Shaping a minibinder for a Streptomyces UDP binding domain

The target, a UDP binding domain-containing protein from Streptomyces: MPHPYPPEFRARAIAMLGAAFKASTNDVRESPALAAAGRLHECGARVTVHDPVAIPTAARRHPELEYASDVAGAVAGADVVVVGTEWPQYQEIGPEALAGLVTGRTVVDFRNVLVGDRWAAAGWTVHPVGRPSTTPAKYDA

The starting binder, 64 residues long: QRYILDETRLFAQIFLVLYKQSGKDNKKEARDFLNSKMKEYIKKSGTEGAEEARDFFDKLMKEL

Modelled complex:
């Protein structure tokens, strides 16, 4: 029996950090991050978006998504955190600061701006897009 | 055109992450889903970017 989308998306919480197509703009036209967020929502995921400047623009384009005014609000309860736009504040996030807020210590680094070994040392699984994943050296399930 | 490939790559990477979190051991369904998204991209974009898309999806499927 065909399924319209895999059950892996259903009821999963995803934090999308970034909506602008690149840092230093509020322009969301041709933003891969925002487009992917909309696609994930269509598949049944709960997507919350943060961006330092582009939330009003993003919300007009994608009113169906949730938006958070700060990173903590976006990642609260997230199964997966995605870095979708290369804003400096996302590059400066301490992985320890987020570990207590998320449901899953898993990050997808679309822009390849995170120091994977630092995040893995803090217990995160790190997925750079187009490069091999980094898993924690020690884990306590 | 480039942003469409980037969206597709990001979406597919997130699917793989969610699949791995699920603990399921049905790699065929995951592979079929990734293949379907690759084919949708190629149909939408024509021949431009098709080789890059196939290369990316092949690498993802090796991580299953």
């Amino acid at each position: 029996m065909p399924h319209p989308y895999p059950p892996e998306f259903r009821a999963r919480a995803i934090a999308m950090l970034g909506a602008a197509f690149k840092a230093s703009t509020n322009d969301v036209r041709e933003s891969p991050a925002l487009a992917a967020a909309g696609r994930l929502h269509e598949c049944g995921a709960r997507v919350t978006v943060h961006d330092p400047v582009a939330i009003p623009t993003a919300a007009r384009r994608h009113p169906e998504l949730e938006y958070a005014s700060d990173v903590a609000g976006a990642v609260a309860g997230a199964d997966v955190v995605v870095v979708g736009t290369e804003w400096p504040q996302y590059q400066e996030i301490g992985p320890e600061a987020l570990a207590g807020l998320v449901t899953g210590r898993t990050v997808v680094d679309f822009r390849n701006v995170l120091v994977g070994d630092r995040w893995a040392a803090a217990g995160w699984t790190v997925h750079p897009v187009g490069r091999p994943s980094t898993t924690p050296a020690k884990y306590d399930a | 055109q480039r942003y469409i490939l980037d969206e597709t790559r990001l979406f597919a990477q997130i699917f793989l992450v969610l699949y791995k979190q699920s603990g399921k051991d049905n790699k065929k369904e995951a592979r079929d889903f990734l293949n379907s998204k690759m084919k949708e991209y190629i149909k939408k974009s024509g021949t431009e970017g098709a080789e890059e898309a196939r290369d990316f999806f092949d690498k993802l499927m090796k991580e299953l």

The target offers a largely nonpolar surface, with F9, A36 and L40 on helices, V80 and V82 on a strand, and F110 and V129 in loops. Charged residues such as E8, R12, E30 and R39 lie around it. The binder lays its first helix across this site, with further contacts from its second and third helices.

All structures and outcomes here are computed, so real binding may differ. Every change is to the binder, and each variant is built from and compared with the best design so far, initially the starting one.

Problem: Does Y3N+Q13V+F33R bring about stronger predicted binding than the starting design?

Solution: No, predicted binding weakens. N3 keeps the tyrosine's contacts with the target's E30 and P32, and V13 adds target V108 to V129. On the second helix, F33 lay against the target's P6 and F9, but R33 reaches only P6. Trading an aromatic contact for a charge may be the cost, though the changes cannot be separated.

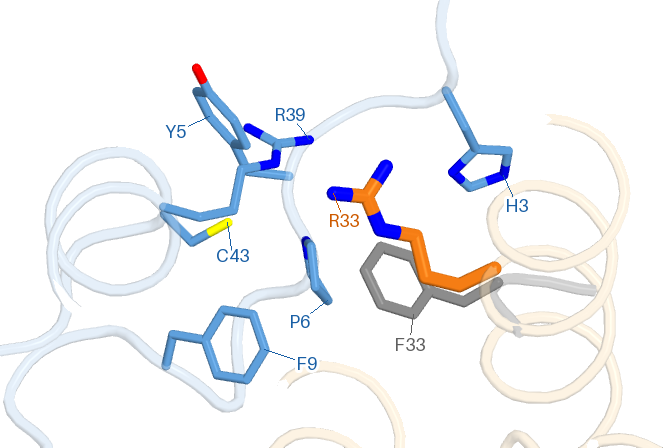
F33R near the target's P6, F9 and R39, with the old side chain gray, the new one orange and target residues blue. Only one of the repeated predictions is pictured each time, with dashes for its possible hydrogen bonds; the text goes by what most predictions agree on, which may be fewer bonds.

Problem: Would Q13Y+I14Y disrupt binding to the target?

Solution: Yes, predicted binding is severely disrupted. Q13 rested on the target's V129, and I14 on its L40 and V82. The variant cannot be placed reliably, so its contacts are unknown. Two bulky rings may simply need more room than this surface offers.

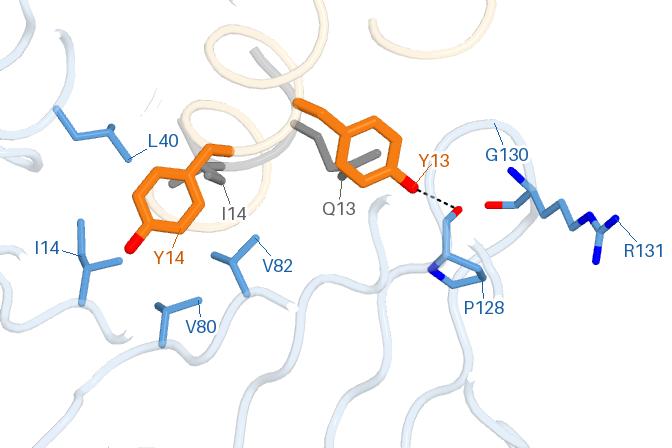
Q13Y+I14Y with the target's L40, V80 and V82.

Problem: Would F11E+V17S strengthen how the binder grips the target?

Solution: No, the modelled grip weakens. F11 sat among the target's F9, R39, L40 and C43. E11 gives that up for a salt bridge to R39, while the binder's E7 loses its own bridge to that arginine. S17 keeps target H127 but loses V80. Both changes put polar groups where nonpolar ones fitted, a likely reason for the decline.

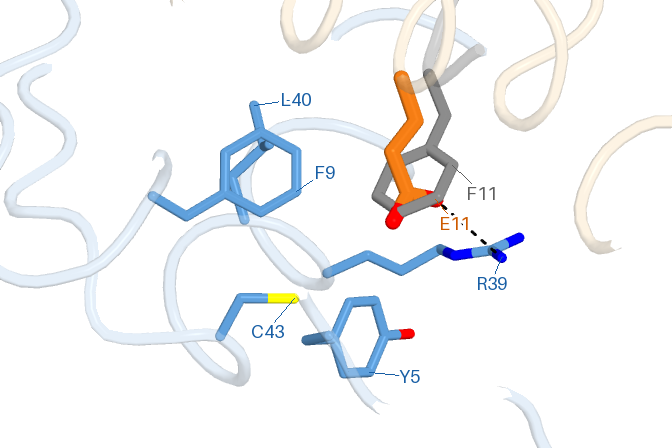
F11E beside the target's F9, R39, L40 and C43.

Problem: Does Y3F+I14V+Y19S give stronger predicted binding than the best design so far?

Solution: No, the two come out about level, and the changes are not kept. F3 adds the target's S31 and A35 to its contacts. The shorter V14 holds target L40 but loses V82, which the binder's L10 now reaches. S19 stays against target E8 and gains a hydrogen bond to it. Small gains and losses may cancel.

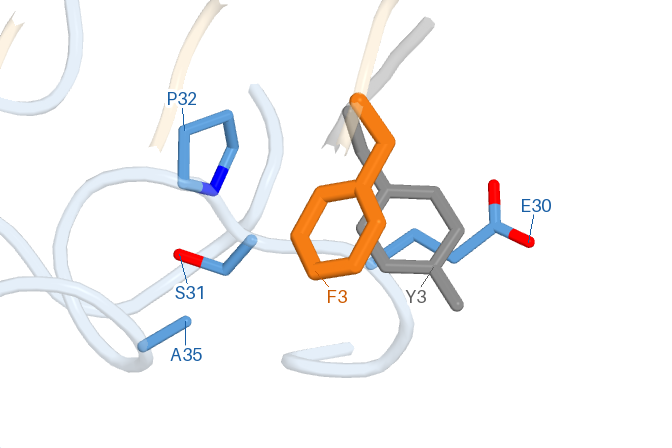
Y3F with the target's E30, S31, P32 and A35.

Problem: Would V17F+F33S disrupt binding?

Solution: Yes, the model expects a large loss. F17 keeps the target's H127 but exchanges V80 for V108. S33 only grazes target Y5 and P6, leaving F9, and the binder's F11 also loses that ring. Uncovering target F9 is a plausible cause, as is added bulk at position 17.

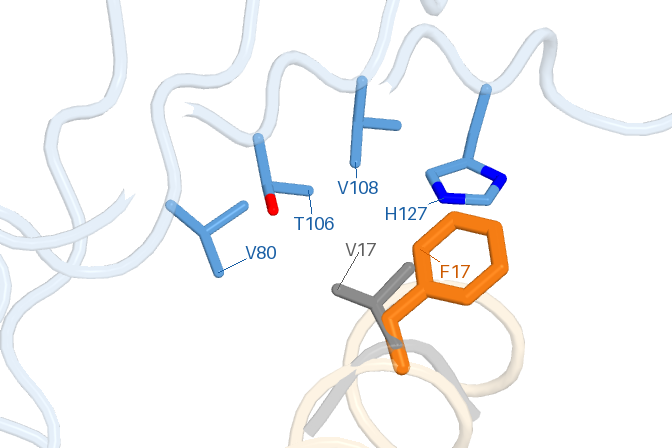
V17F among the target's V80, T106, V108 and H127.

Problem: Would E7R+L18K strengthen the binder's grip?

Solution: No, the grip is predicted to weaken. E7 lay along the target's P32, A35 and A36 and paired with R39, whereas R7 loses both A36 and the pairing. L18 touched target E8, F9 and R12. K18 gains a salt bridge to target D79 but brings its positive charge close to R12. Both new side chains seem ill suited to a site flanked by arginines.

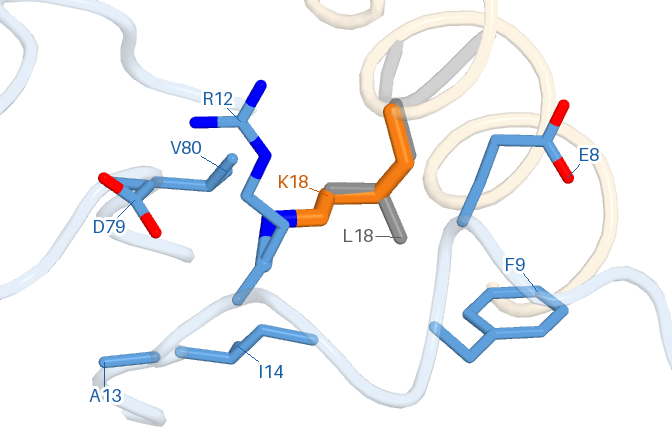
L18K near the target's E8, F9, R12 and D79.

Problem: Does E7D+F11A bring about stronger predicted binding?

Solution: No, it falls sharply in the model. D7 retains the charge and the contacts with the target's P32, A35 and A36, but the shorter acid makes no bridge to R39. A11 merely brushes target A36, R39 and L40, probably leaving a hollow where the ring sat.

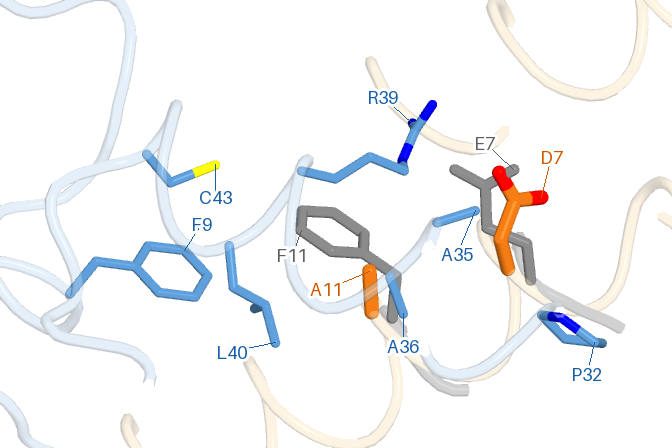
E7D+F11A with the target's F9, A36, R39 and L40.

Problem: Would Y3S+K24R disrupt binding to the target?

Solution: No, it enhances predicted binding, and both changes are carried forward. S3 keeps the contacts with the target's E30 and P32, and its hydroxyl forms a hydrogen bond to E30. In the loop after the first helix, K24 hardly reached target P7 and E8, while R24 lies against both and makes a salt bridge with E8. Either new polar link could be responsible, or both.

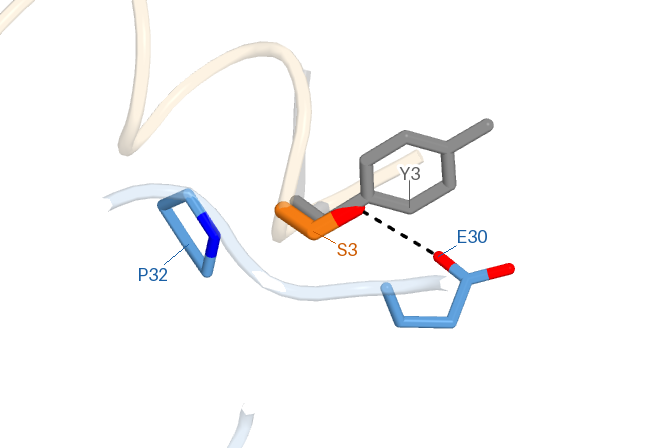
Y3S beside the target's E30 and P32.

Problem: Would D6V+Y19F+E40N strengthen the grip?

Solution: No, the modelled grip is much weaker. V6 still meets the target's P32 and F110, and F19 still meets its E8. On the second helix, E40 had a salt bridge with target R39, but N40 makes no lasting contact. Losing that bridge may contribute, although the contacts do not readily explain so large a drop.

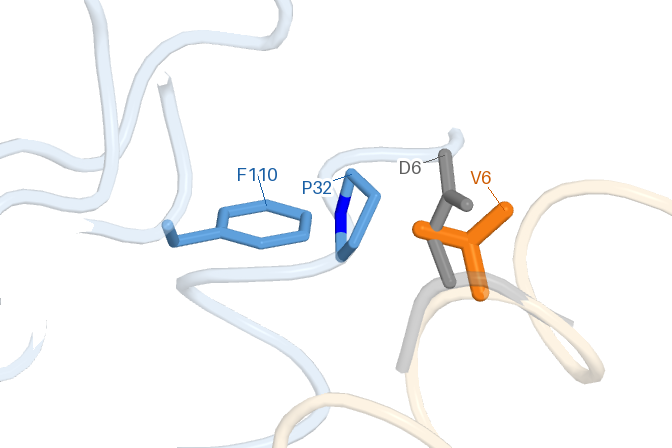
D6V with the target's P32 and F110.

Problem: Does Q1S+D6E+F15Y bring about stronger predicted binding than the best design so far?

Solution: Yes, stronger binding is expected, and all three changes are kept. E6 preserves the contacts with the target's P32 and F110 and, being longer than aspartate, reaches R111 for a salt bridge. Y15 meets target P6, E8 and F9 just as phenylalanine did. S1 skims target E30, where Q1 had no steady partner. The bridge is the most visible gain, but its share is not isolated.

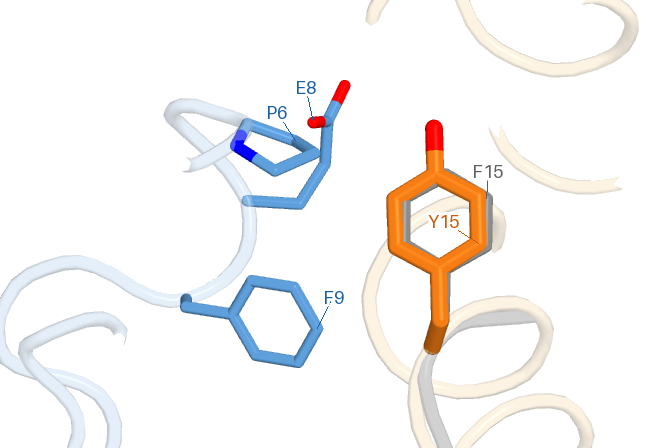
F15Y against the target's P6, E8 and F9.

Problem: Would R9M+Y41F disrupt binding?

Solution: No, predicted binding looks undisturbed, and the best design so far stands. M9, like the arginine before it, only brushes the target's V129 and G130. Neither side chain at position 41 makes steady contact. Such peripheral positions seem to have little to gain or lose.

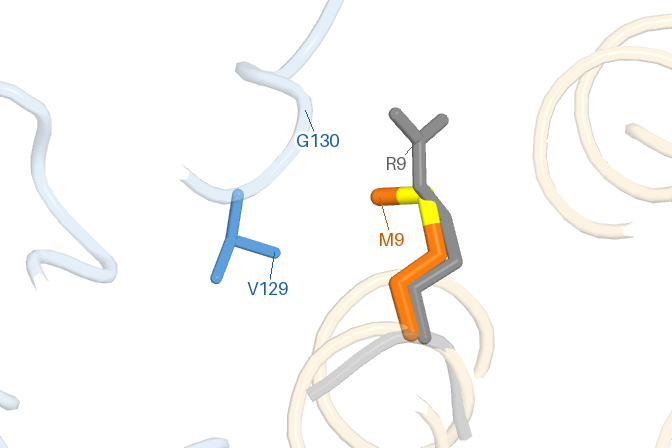
R9M near the target's V129 and G130.

Problem: Would Q13K+G49H+F56H strengthen the binder's hold?

Solution: No, the computed hold weakens. K13 adds the target's H127 to V129, though the binder's V17 loses target V80. Position 49 remains off the interface. On the third helix, F56 covered target V129 and G130, while the more polar H56 just grazes P132. That lost nonpolar cover may account for part of the decline.

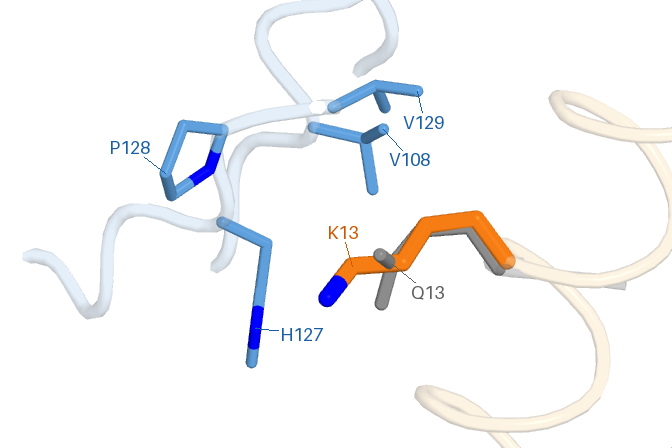
Q13K with the target's V108, H127 and V129.

Problem: Does S1P+F11L give stronger predicted binding?

Solution: No, predicted binding weakens. P1 skims the target's E30 as serine did, making position 11 the likelier cause. L11 touches target A36, R39 and L40 but misses F9 and C43, and the binder's E40 loses its bridge to R39. Being nonpolar appears insufficient here without the reach of a ring.

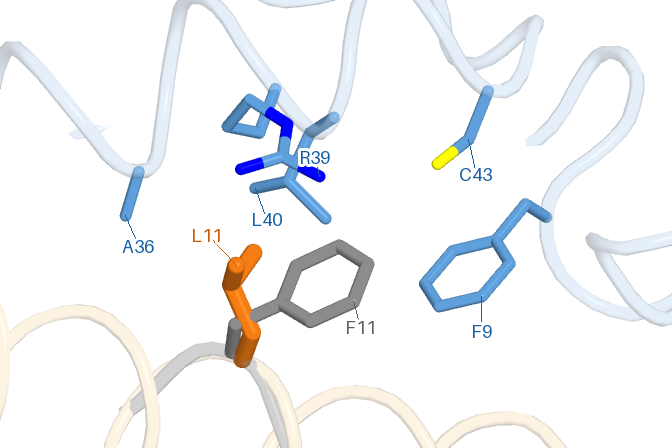
F11L among the target's F9, A36, R39, L40 and C43.

Problem: Would E6L+I14V disrupt binding to the target?

Solution: No, modelled binding is about the same, and the variant is set aside. L6 keeps the target's P32 and F110 but cannot form the bridge to R111, which suggests that this bridge is dispensable. V14 again gives up target V82, and again the binder's L10 takes over that contact.

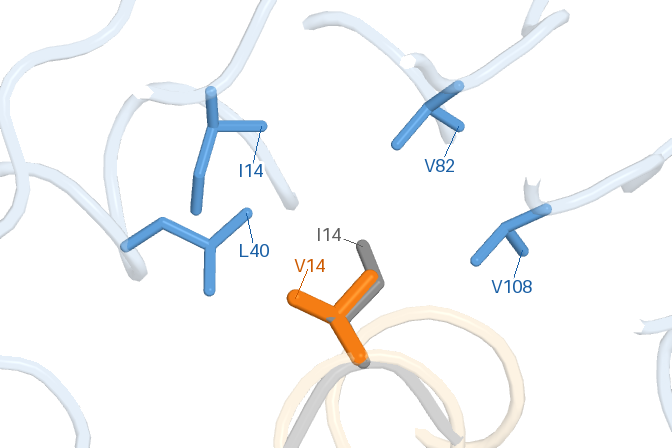
I14V with the target's L40 and V82.

Problem: Would E7R+F33L strengthen the grip?

Solution: No, a weaker grip is predicted. R7 once more loses the target's A36 and the salt bridge to R39, and the binder's E40 loses its bridge too. L33 holds target P6 but not F9. Either the charge reversal or the missing ring could be at fault.

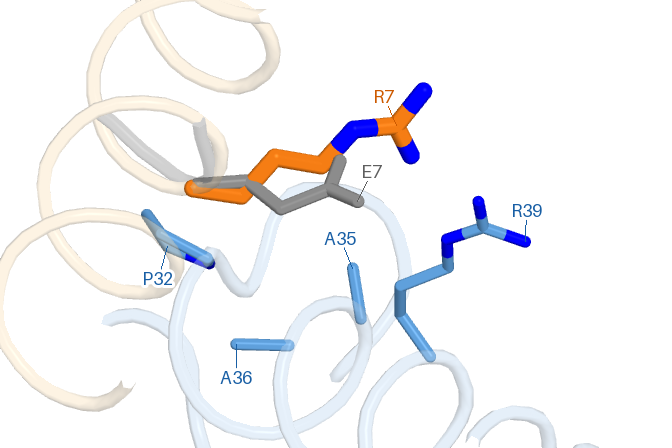
E7R near the target's P32, A35, A36 and R39.

Problem: Does E6M+E7D+N26D bring about stronger predicted binding?

Solution: No, it weakens in the model. M6 keeps the target's P32 and F110 without the bridge to R111. D7 loses target A36 and the bridge to R39, and loop position 26 stays out of contact. Since leucine was tolerated at position 6, shortening E7 is the stronger suspect.

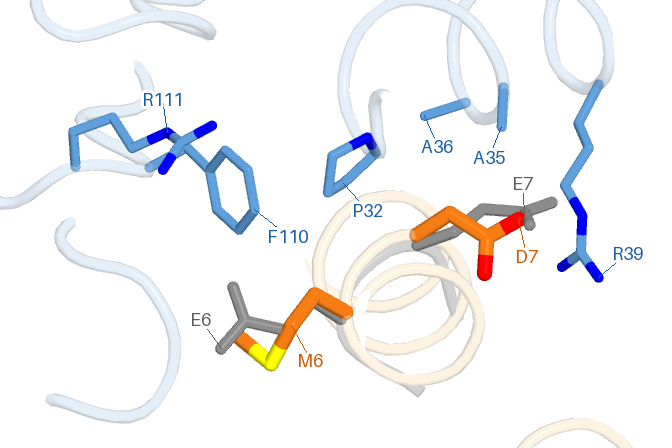
E6M+E7D with the target's P32, R39, F110 and R111.

Problem: Would E6W+L10V+F11Y disrupt binding?

Solution: Yes, predicted binding suffers badly. W6 touches the target's P32, F110 and R111 but cannot make a salt bridge. V10 keeps leucine's partners, target A36 and F110. Y11 retains only target R39, losing F9, L40 and C43. Its hydroxyl may fit poorly in this nonpolar recess, though the other changes could contribute.

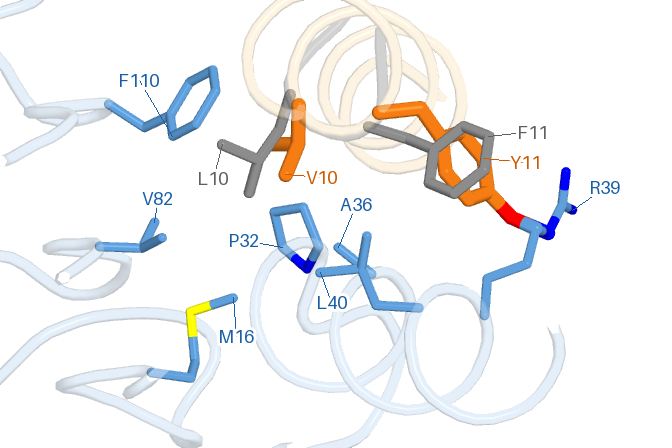
L10V+F11Y with the target's A36, R39, L40 and F110.

Problem: Would R24K+F33L+K37A strengthen how the binder grips the target?

Solution: No, the modelled grip weakens greatly. K24 loses the salt bridge to the target's E8 and scarcely reaches P7. L33 keeps both target P6 and F9 this time, and A37 removes a positive charge near target R39. The binder's S3 also loses its snug fit against target E30 and P32. Both regions that gained contacts with Y3S+K24R are thus loosened, which may explain the drop.

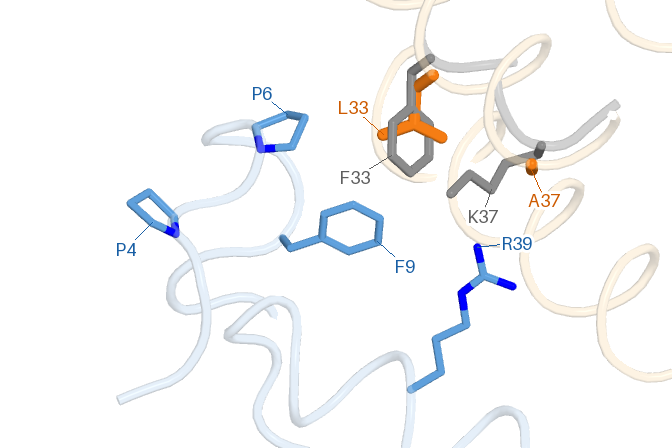
F33L+K37A near the target's P6, F9 and R39.

Problem: Does E7D+L18A bring about stronger predicted binding than the best design so far?

Solution: No, predicted binding is far weaker. The binder shifts to a different pose. D7 leaves the target's R39 and hydrogen bonds to T106 and H127, while A18 lands on target F110, having lost E8, F9 and R12. Shortening both side chains may remove anchors that hold the first helix in place.

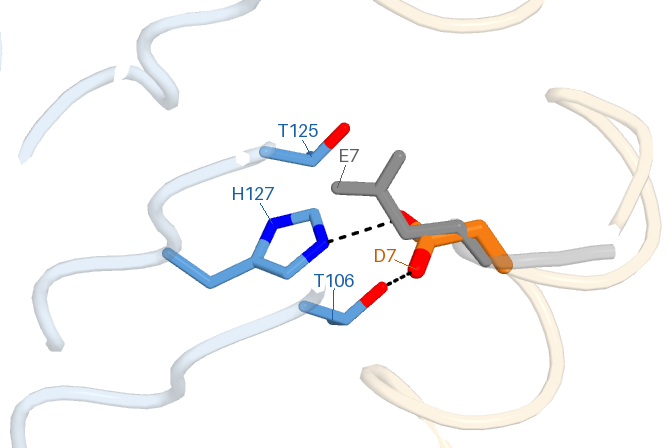
E7D with the target's T106, T125 and H127, the old binder laid onto the new pose.

The best design overall carries Q1S+Y3S+D6E+F15Y+K24R. It is predicted to bind far better than the starting design, with a confidently modelled interface.

Its sequence: SRSILEETRLFAQIYLVLYKQSGRDNKKEARDFLNSKMKEYIKKSGTEGAEEARDFFDKLMKEL

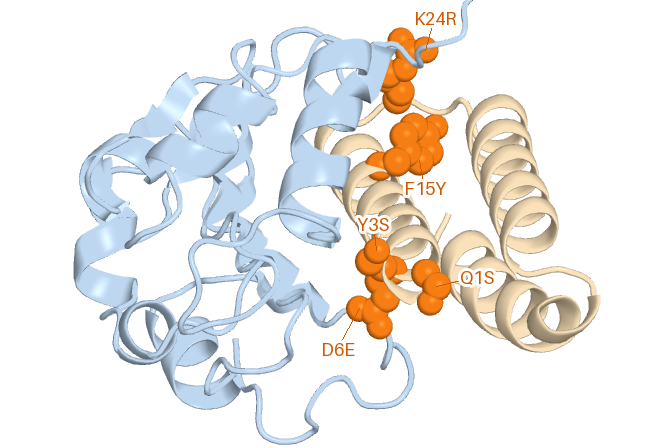
The whole final complex, with the target pale blue, the binder pale orange and side chains that differ from the start as orange spheres.

The predictions favor a first helix with closely fitted nonpolar side chains, though each inference rests on changes made in combination. Binder position 11 wants phenylalanine against the target's F9, R39, L40 and C43, since every variant with glutamate, alanine, leucine or tyrosine there fares worse. The binder's L10, V17 and L18 are best retained, and position 14 takes isoleucine or valine. An aromatic ring at 15 and phenylalanine at 33 cover the target's P6 and F9, while binder F56 covers its V129.

Around this core, the predictions favor polar partners of suitable length: glutamate at binder position 7 for the target's R39, supported by binder E40, arginine at 24 for target E8, and serine at 3 for target E30. Glutamate at 6 reaches target R111, but leucine appears acceptable, and positions 9 and 41 seem permissive. The things to avoid are added bulk at 13, 14 and 17, small or charged replacements in the nonpolar core, aspartate at 7, and new positive charges beside the target's R12 and R39.